Nanobody substitutions against a bacterial plasmid stabilization system protein

Target: MYRIVFHKLVEEDLKKIDKSDVEKIFKTIEKKLMIDPISFGKPLIGELKGCRRLRIGIYRVVYRFDGEKVLVFILKIGFRRNSEVYMEAAKRINLPKVMC

Starting nanobody, numbered sequentially: QVQLVESGGGSVQAGGSLRLSCAASGYSLRLMNVGWFRQAPGKEREGVAALLPFTFRTYYADSVKGRFTVSLDNAKNTVYLQMNSLKPEDTALYYCAAPEGSGGAGLRPSDYDYWGQGTQVTVSA

The two are predicted to dock like this:
């Protein structure tokens, strides 16, 4: 089972989302990404090469994972509206260690 | 680094109540698991309660179920341990701790990475 670590800015992402939808997103992350981050998300290209996205209704979860450390790192949670979620996730891709 | 600071400890007579606080800096506690632990003199550190905010689970040691409640105040970035019906056996140094990410989802001290300095709780008969 994969450990989930959120980028610290994900808290700001979640402030834009209704509480009931945040709950659905968290439960979906638990059911899918904690179990099998490869099968449930699709790979991204370009600046986000090495990252994946999971679709949850009108939301997208941009993440990467490390099979060796058994770790899923959530970069951004956002709406599907145009490419904004991916552009913002790209700004987060060069991260220091999680929780730094 | 994530830093955790406990407060709210003190002395109370049996049957009384205390509320411990665990304030975090450097990261949102809604996005990480938090455990409460305690260590009495001459005993090993033991798990008391755990809060898993993004999986919506809580855990309690059998010895504290029904008496202790863990909760999160997201606005203050603080986790609380409400301790009611306190007994002399609850006397211990209480710590809050957090794992790296969703690790440490339980009451095992070895699964936790970040620790506070502790706050003393003393319950007199």

All structures and outcomes here are computed, not measured at the bench.

1. Binding with T55I+S102N is predicted to worsen relative to the starting design, our baseline. T55 in CDR2 rests against target E30, while S102 in CDR3 hydrogen-bonds to the backbone of target I4. The mutant has no reliable docking pose, so it is unclear which substitution hurts.

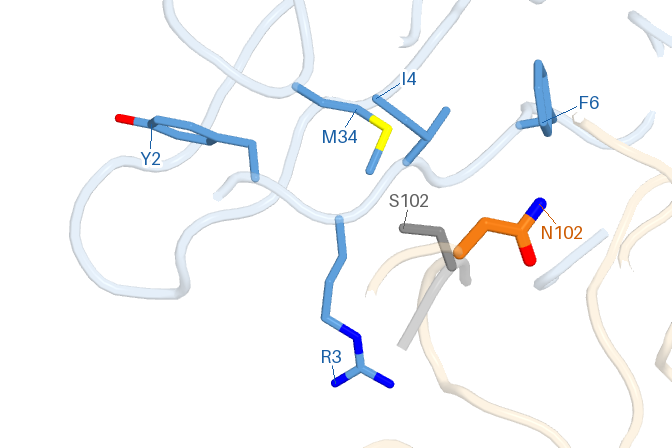
S102N near target R3, I4 and F6, with the old side chain gray, the new one orange and target residues blue. Each close-up shows one of several predicted models, with close polar atoms joined by dashes; the text goes by what most predictions agree on, which may be fewer bonds.

2. Versus the baseline, R30K+F56L is probably a much weaker binder. R30 in CDR1 forms a salt bridge with target E11, and F56 in CDR2 lies against target E23, F26 and K27. Lysine keeps the charge and leucine the hydrophobicity, yet the mutant cannot be placed confidently. Side-chain shape may matter at one or both sites.

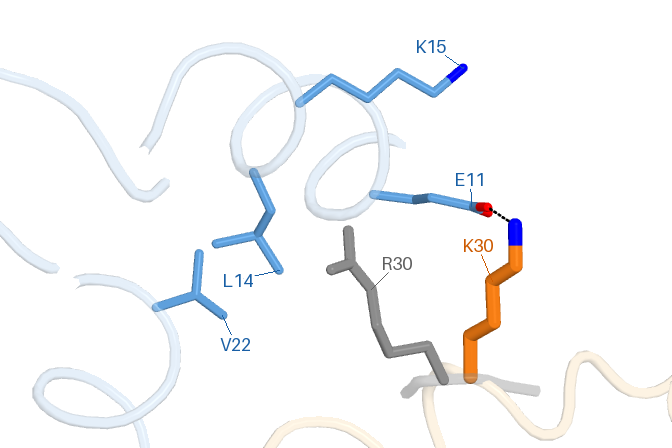
R30K with target E11, L14, K15 and V22.

3. Mutant T55R+P99A is predicted to be strongly affinity-enhancing and becomes the baseline. Where threonine only touched target E30, arginine forms a salt bridge with it and reaches target M34. In CDR3, P99 grazed target M99, and alanine has no lasting contact. The new charge pair plausibly outweighs contacts lost by binder V2 and Y27, though P99A may contribute too.

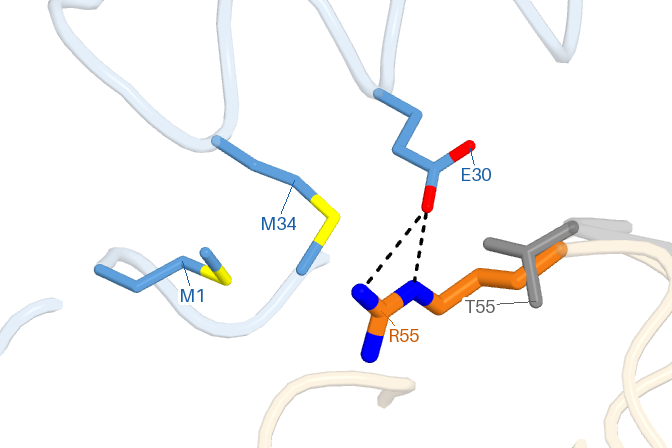
T55R with target M1, E30 and M34.

4. The E100P mutant, set against the baseline, is modelled as a stronger binder and is carried forward. The CDR3 glutamate only brushed target R3 and V5, whereas proline sits against both, plus target M99. The backbone hydrogen bond with target I4 passes from binder S102 to G101. Proline's rigid ring may settle the loop along this target strand.

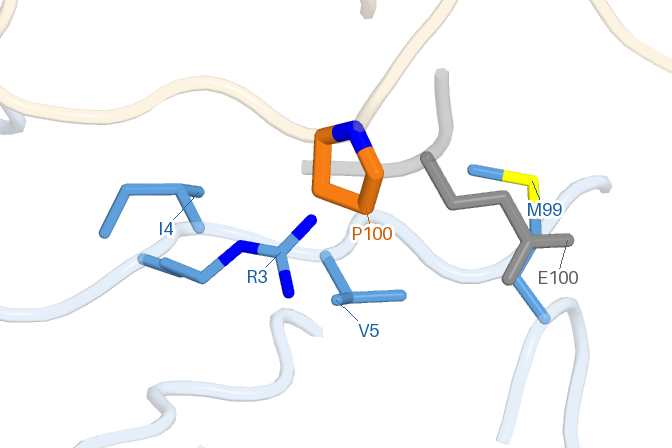
E100P with target R3, I4, V5 and M99.

5. Given L52T+P100F, the mutant is expected to fall far short of the baseline. Neither residue at CDR2 position 52 holds a target contact. Of proline's partners, phenylalanine keeps only target V5, and the pose shifts, costing CDR1 contacts with target E11, L14 and M99. The larger ring may fit poorly, or T52 may disturb CDR2 indirectly.

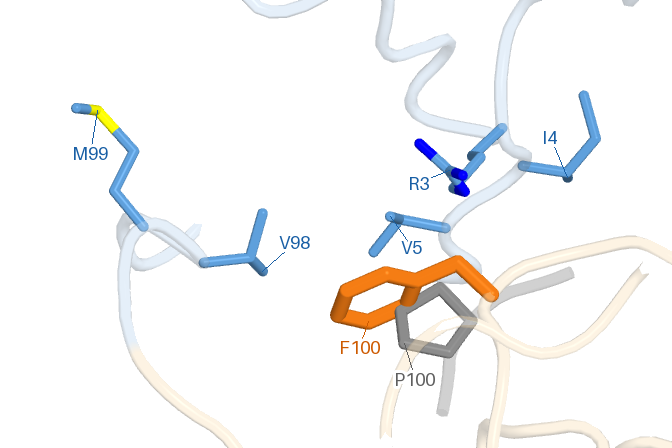
P100F with target R3, V5 and M99.

6. When F56L+D113S is introduced into the baseline, predicted binding is weakened. Leucine loses the aromatic ring's hold on target E23, F26 and K27, and serine gives up CDR3's salt bridge with target R3. Binder F54 and P100 gain contacts, apparently too little to compensate for shortening one side chain and neutralizing the other.

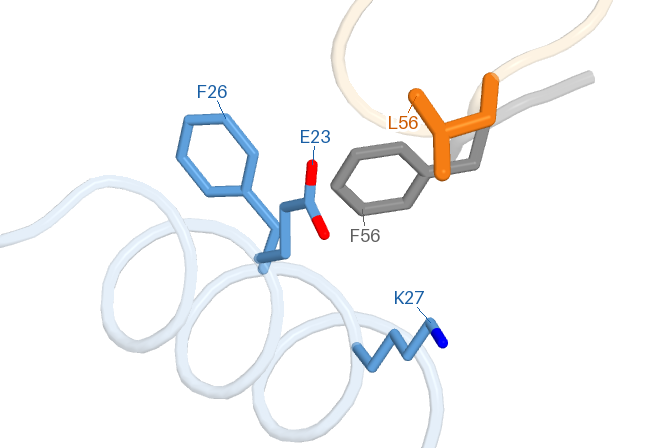
F56L with target E23, F26 and K27.

7. Predicted binding with R30P+A99V worsens sharply. Proline cannot reproduce R30's salt bridge with target E11 or its reach to target L14, and it constrains the CDR1 backbone. Valine adds bulk where A99 only skimmed target R3. No dependable pose emerges, so the lost charge is a suspect rather than an established cause.

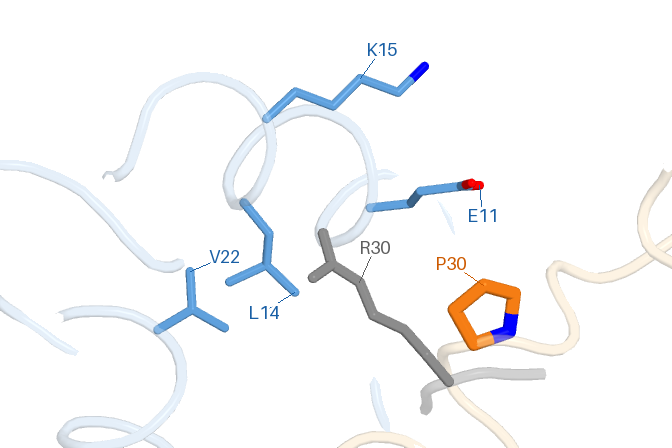
R30P with target E11, L14, K15 and V22.

8. Against the baseline, S28N+R57D is probably a far weaker binder. S28 in CDR1 hydrogen-bonds to target E11, and R57 in CDR2 pairs with target E30. The mutant's placement is uncertain, but aspartate would likely repel that glutamate, and the longer asparagine may miss serine's bonding geometry.

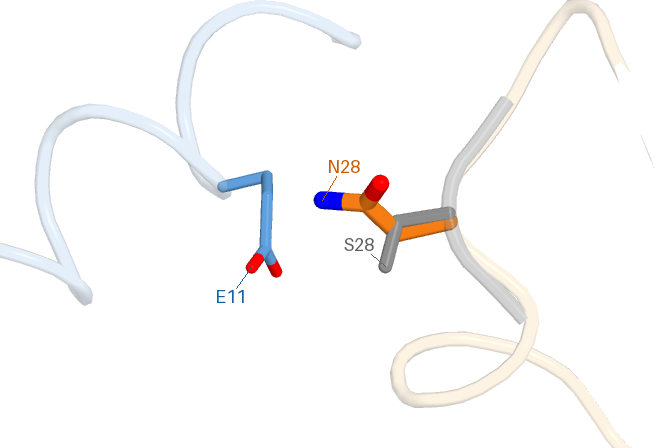
S28N near target E11, with the mutant overlaid on the baseline's pose.

9. Mutant R55Q is predicted to be strongly affinity-lowering. Glutamine still touches target E30, but a hydrogen bond replaces the salt bridge and the contact with target M34 disappears. Binder M32, P100 and Y114 also lose target M99. This lone substitution suggests that arginine's charge, reach or both matter here.

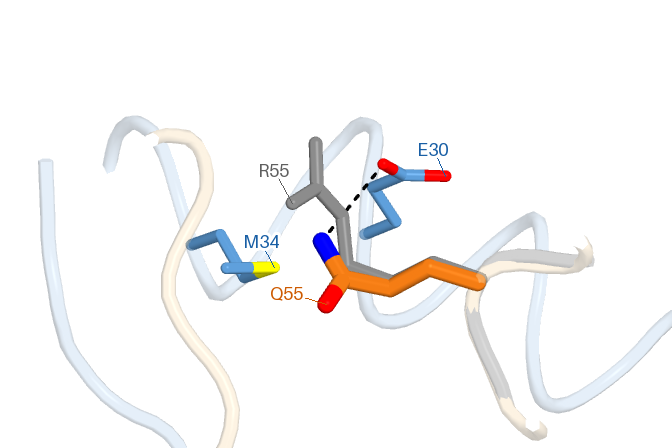
R55Q with target E30 and M34.

10. Compared with the baseline, L31G+F54I is modelled as a much weaker binder. L31 in CDR1 nestles against target F6, V10, E11 and F26, while F54 in CDR2 meets target I4, F6 and F26. No convincing pose results. Deleting one side chain and shrinking the other probably leaves this largely hydrophobic patch underfilled.

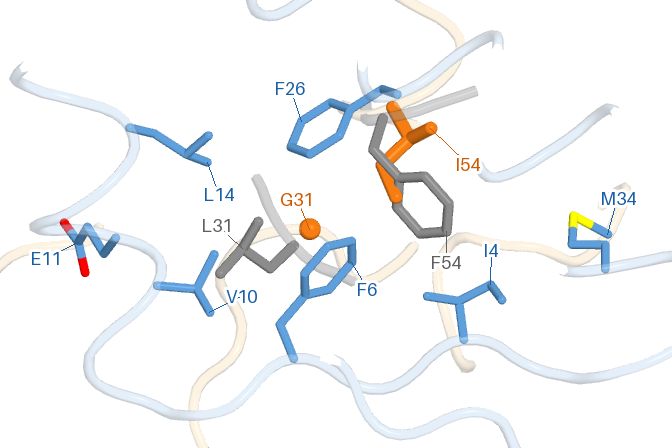
L31G+F54I with target I4, F6, V10, E11 and F26.

11. With N33D+G101P, the mutant is expected to surpass the baseline, and it takes over that role. CDR1 position 33 has no lasting target contact before or after. Proline keeps glycine's backbone hydrogen bond with target I4 and adds packing against it. Binder F54 gains target I29, E30 and M34, while binder L31, R55 and F56 lose some contact. A stiffer CDR3 could explain the gain, but N33D may help indirectly.

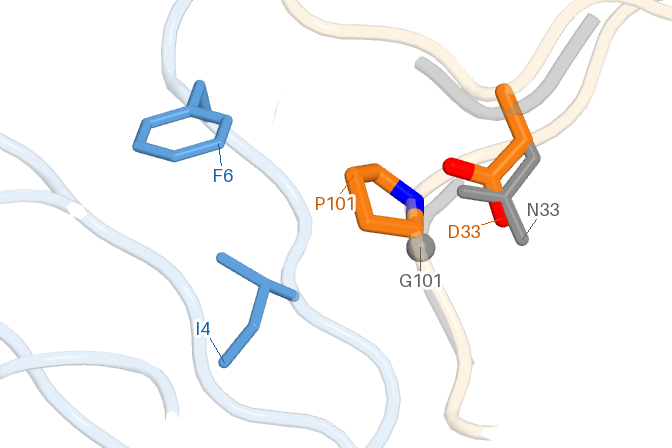
N33D+G101P, with target I4 and F6 drawn.

12. When F56W+S102F is introduced, predicted binding is greatly weakened. Tryptophan keeps target E23 but trades target F26 for K19. Phenylalanine presses on target I4 and M34, where serine only grazed target R3 and M34. Meanwhile, binder R30 loses its salt bridge, and binder F54 loses target I4 and I29. The extra bulk seems to displace more useful contacts.

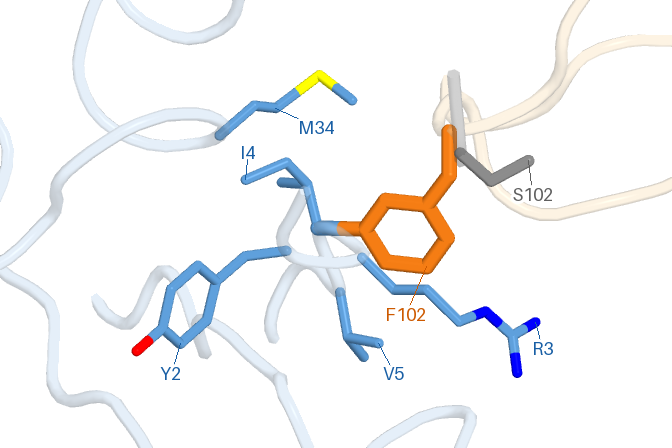
S102F with target R3, I4 and M34.

13. Binding with Y27E+L31Y is predicted to worsen greatly. Y27 in CDR1 hydrogen-bonds to the backbone of target F6 and rests on target F6 and K8, while L31 meets target F6 and E11. The mutant has no trustworthy pose. Glutamate removes an aromatic surface, and tyrosine may be too large for leucine's space.

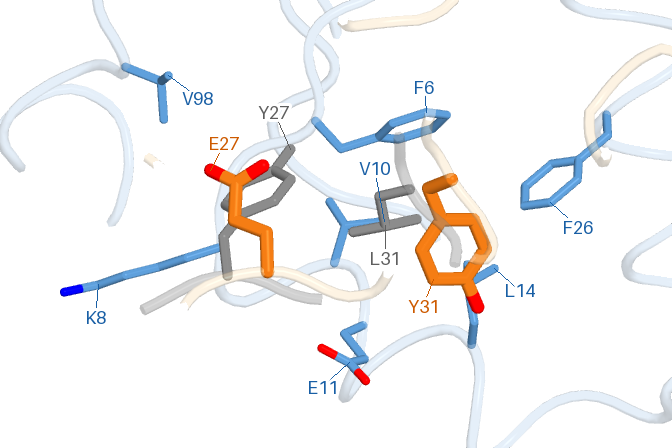
Y27E+L31Y with target F6, K8, V10 and E11.

14. Versus the baseline, Y27K is probably a much weaker binder. Lysine loses tyrosine's hydrogen bond and its packing on target F6 and K8, only brushing target V5 and C100. With no second substitution involved, this points to a need for tyrosine's ring, its hydrogen bond or both.

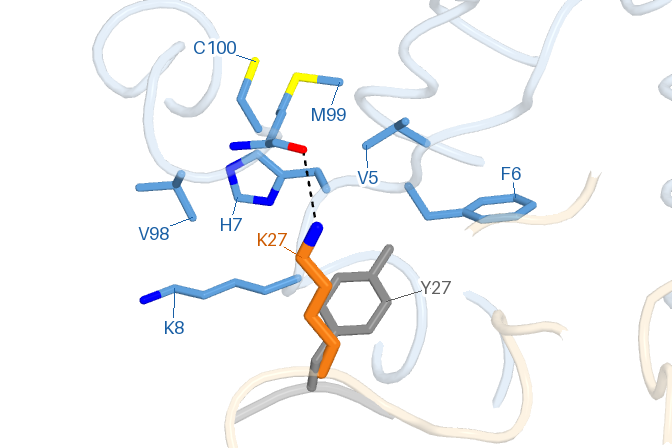
Y27K with target V5, F6, K8 and C100.

15. Mutant F54N+S102V is predicted to be strongly affinity-lowering. F54 spans target I4, F6, F26, I29, E30 and M34, of which the small, polar asparagine keeps only F26. Valine settles against target R3, which serine hardly reached. Binder R30 and framework N74 also lose their bonds to target E11. Lost hydrophobic packing is the likeliest explanation, though S102V may share responsibility.

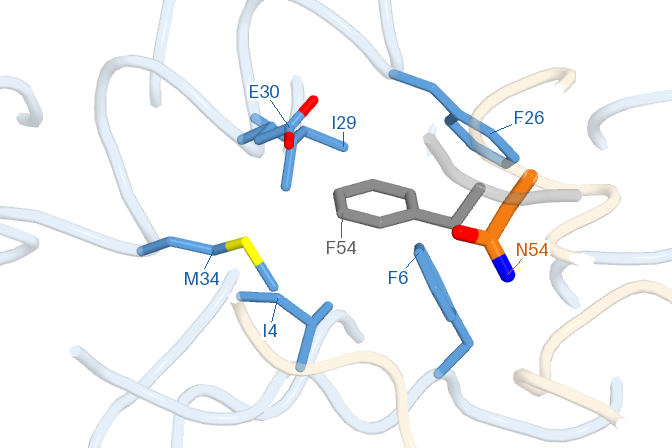
F54N with target I4, F6, F26, I29, E30 and M34.

16. The R30N+D113S mutant, set against the baseline, is modelled as a far weaker binder. R30 pairs with target E11 and lies along target L14 and F26, while D113 pairs with target R3. Both replacements are shorter and neutral, and no reliable pose is found, plausibly because neither can form a salt bridge.

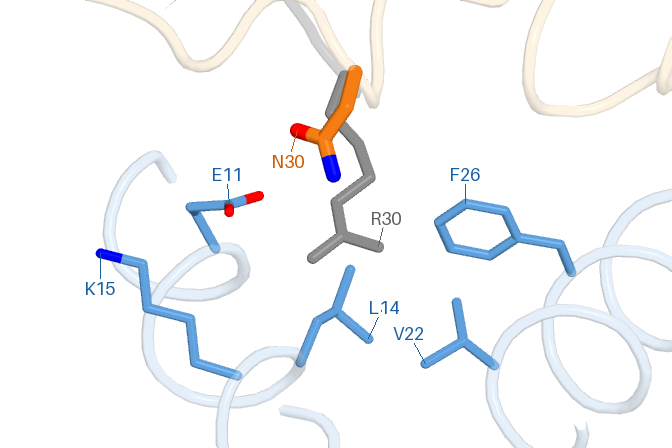
R30N near target E11, L14 and F26, with the mutant overlaid on the baseline's pose.

The best design overall is mutant 11, carrying N33D+T55R+P99A+E100P+G101P. Its interface is modelled confidently, and it is predicted to bind far better than the start.

Final nanobody: QVQLVESGGGSVQAGGSLRLSCAASGYSLRLMDVGWFRQAPGKEREGVAALLPFRFRTYYADSVKGRFTVSLDNAKNTVYLQMNSLKPEDTALYYCAAAPPSGGAGLRPSDYDYWGQGTQVTVSA

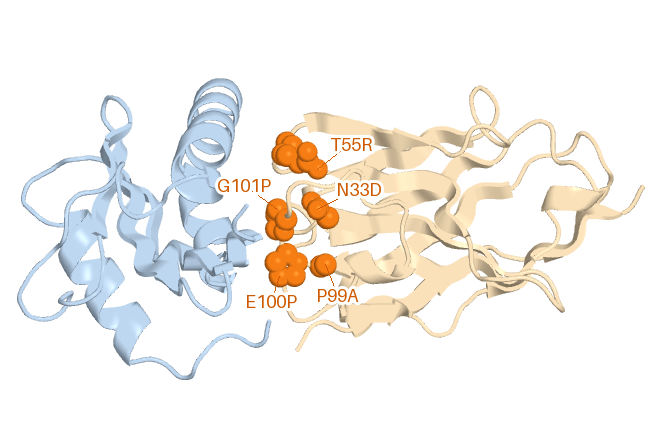
The final complex, with the target pale blue, the binder pale orange and side chains differing from the start as orange spheres.

The predictions favor hydrophobic side chains of matching size on the target patch around I4, F6 and F26: phenylalanine at binder 54 and 56, leucine at 31, and tyrosine at 27, which also bonds to the target backbone. Along the target's R3 to V5 strand, they favor compact prolines at binder 100 and 101.

Around that core, they favor binder R30, S28 and N74 facing target E11, and binder D113 facing target R3. Arginine is preferred at binder 55, beside target E30, although the final model shows only packing there. They disfavor lysine at binder 27 and glutamine at 55. Less certainly, since these substitutions came in pairs, they argue against neutralizing the salt bridges, putting acid near target E30, shrinking the hydrophobic core, or adding bulky rings at binder 31, 56, 100 or 102.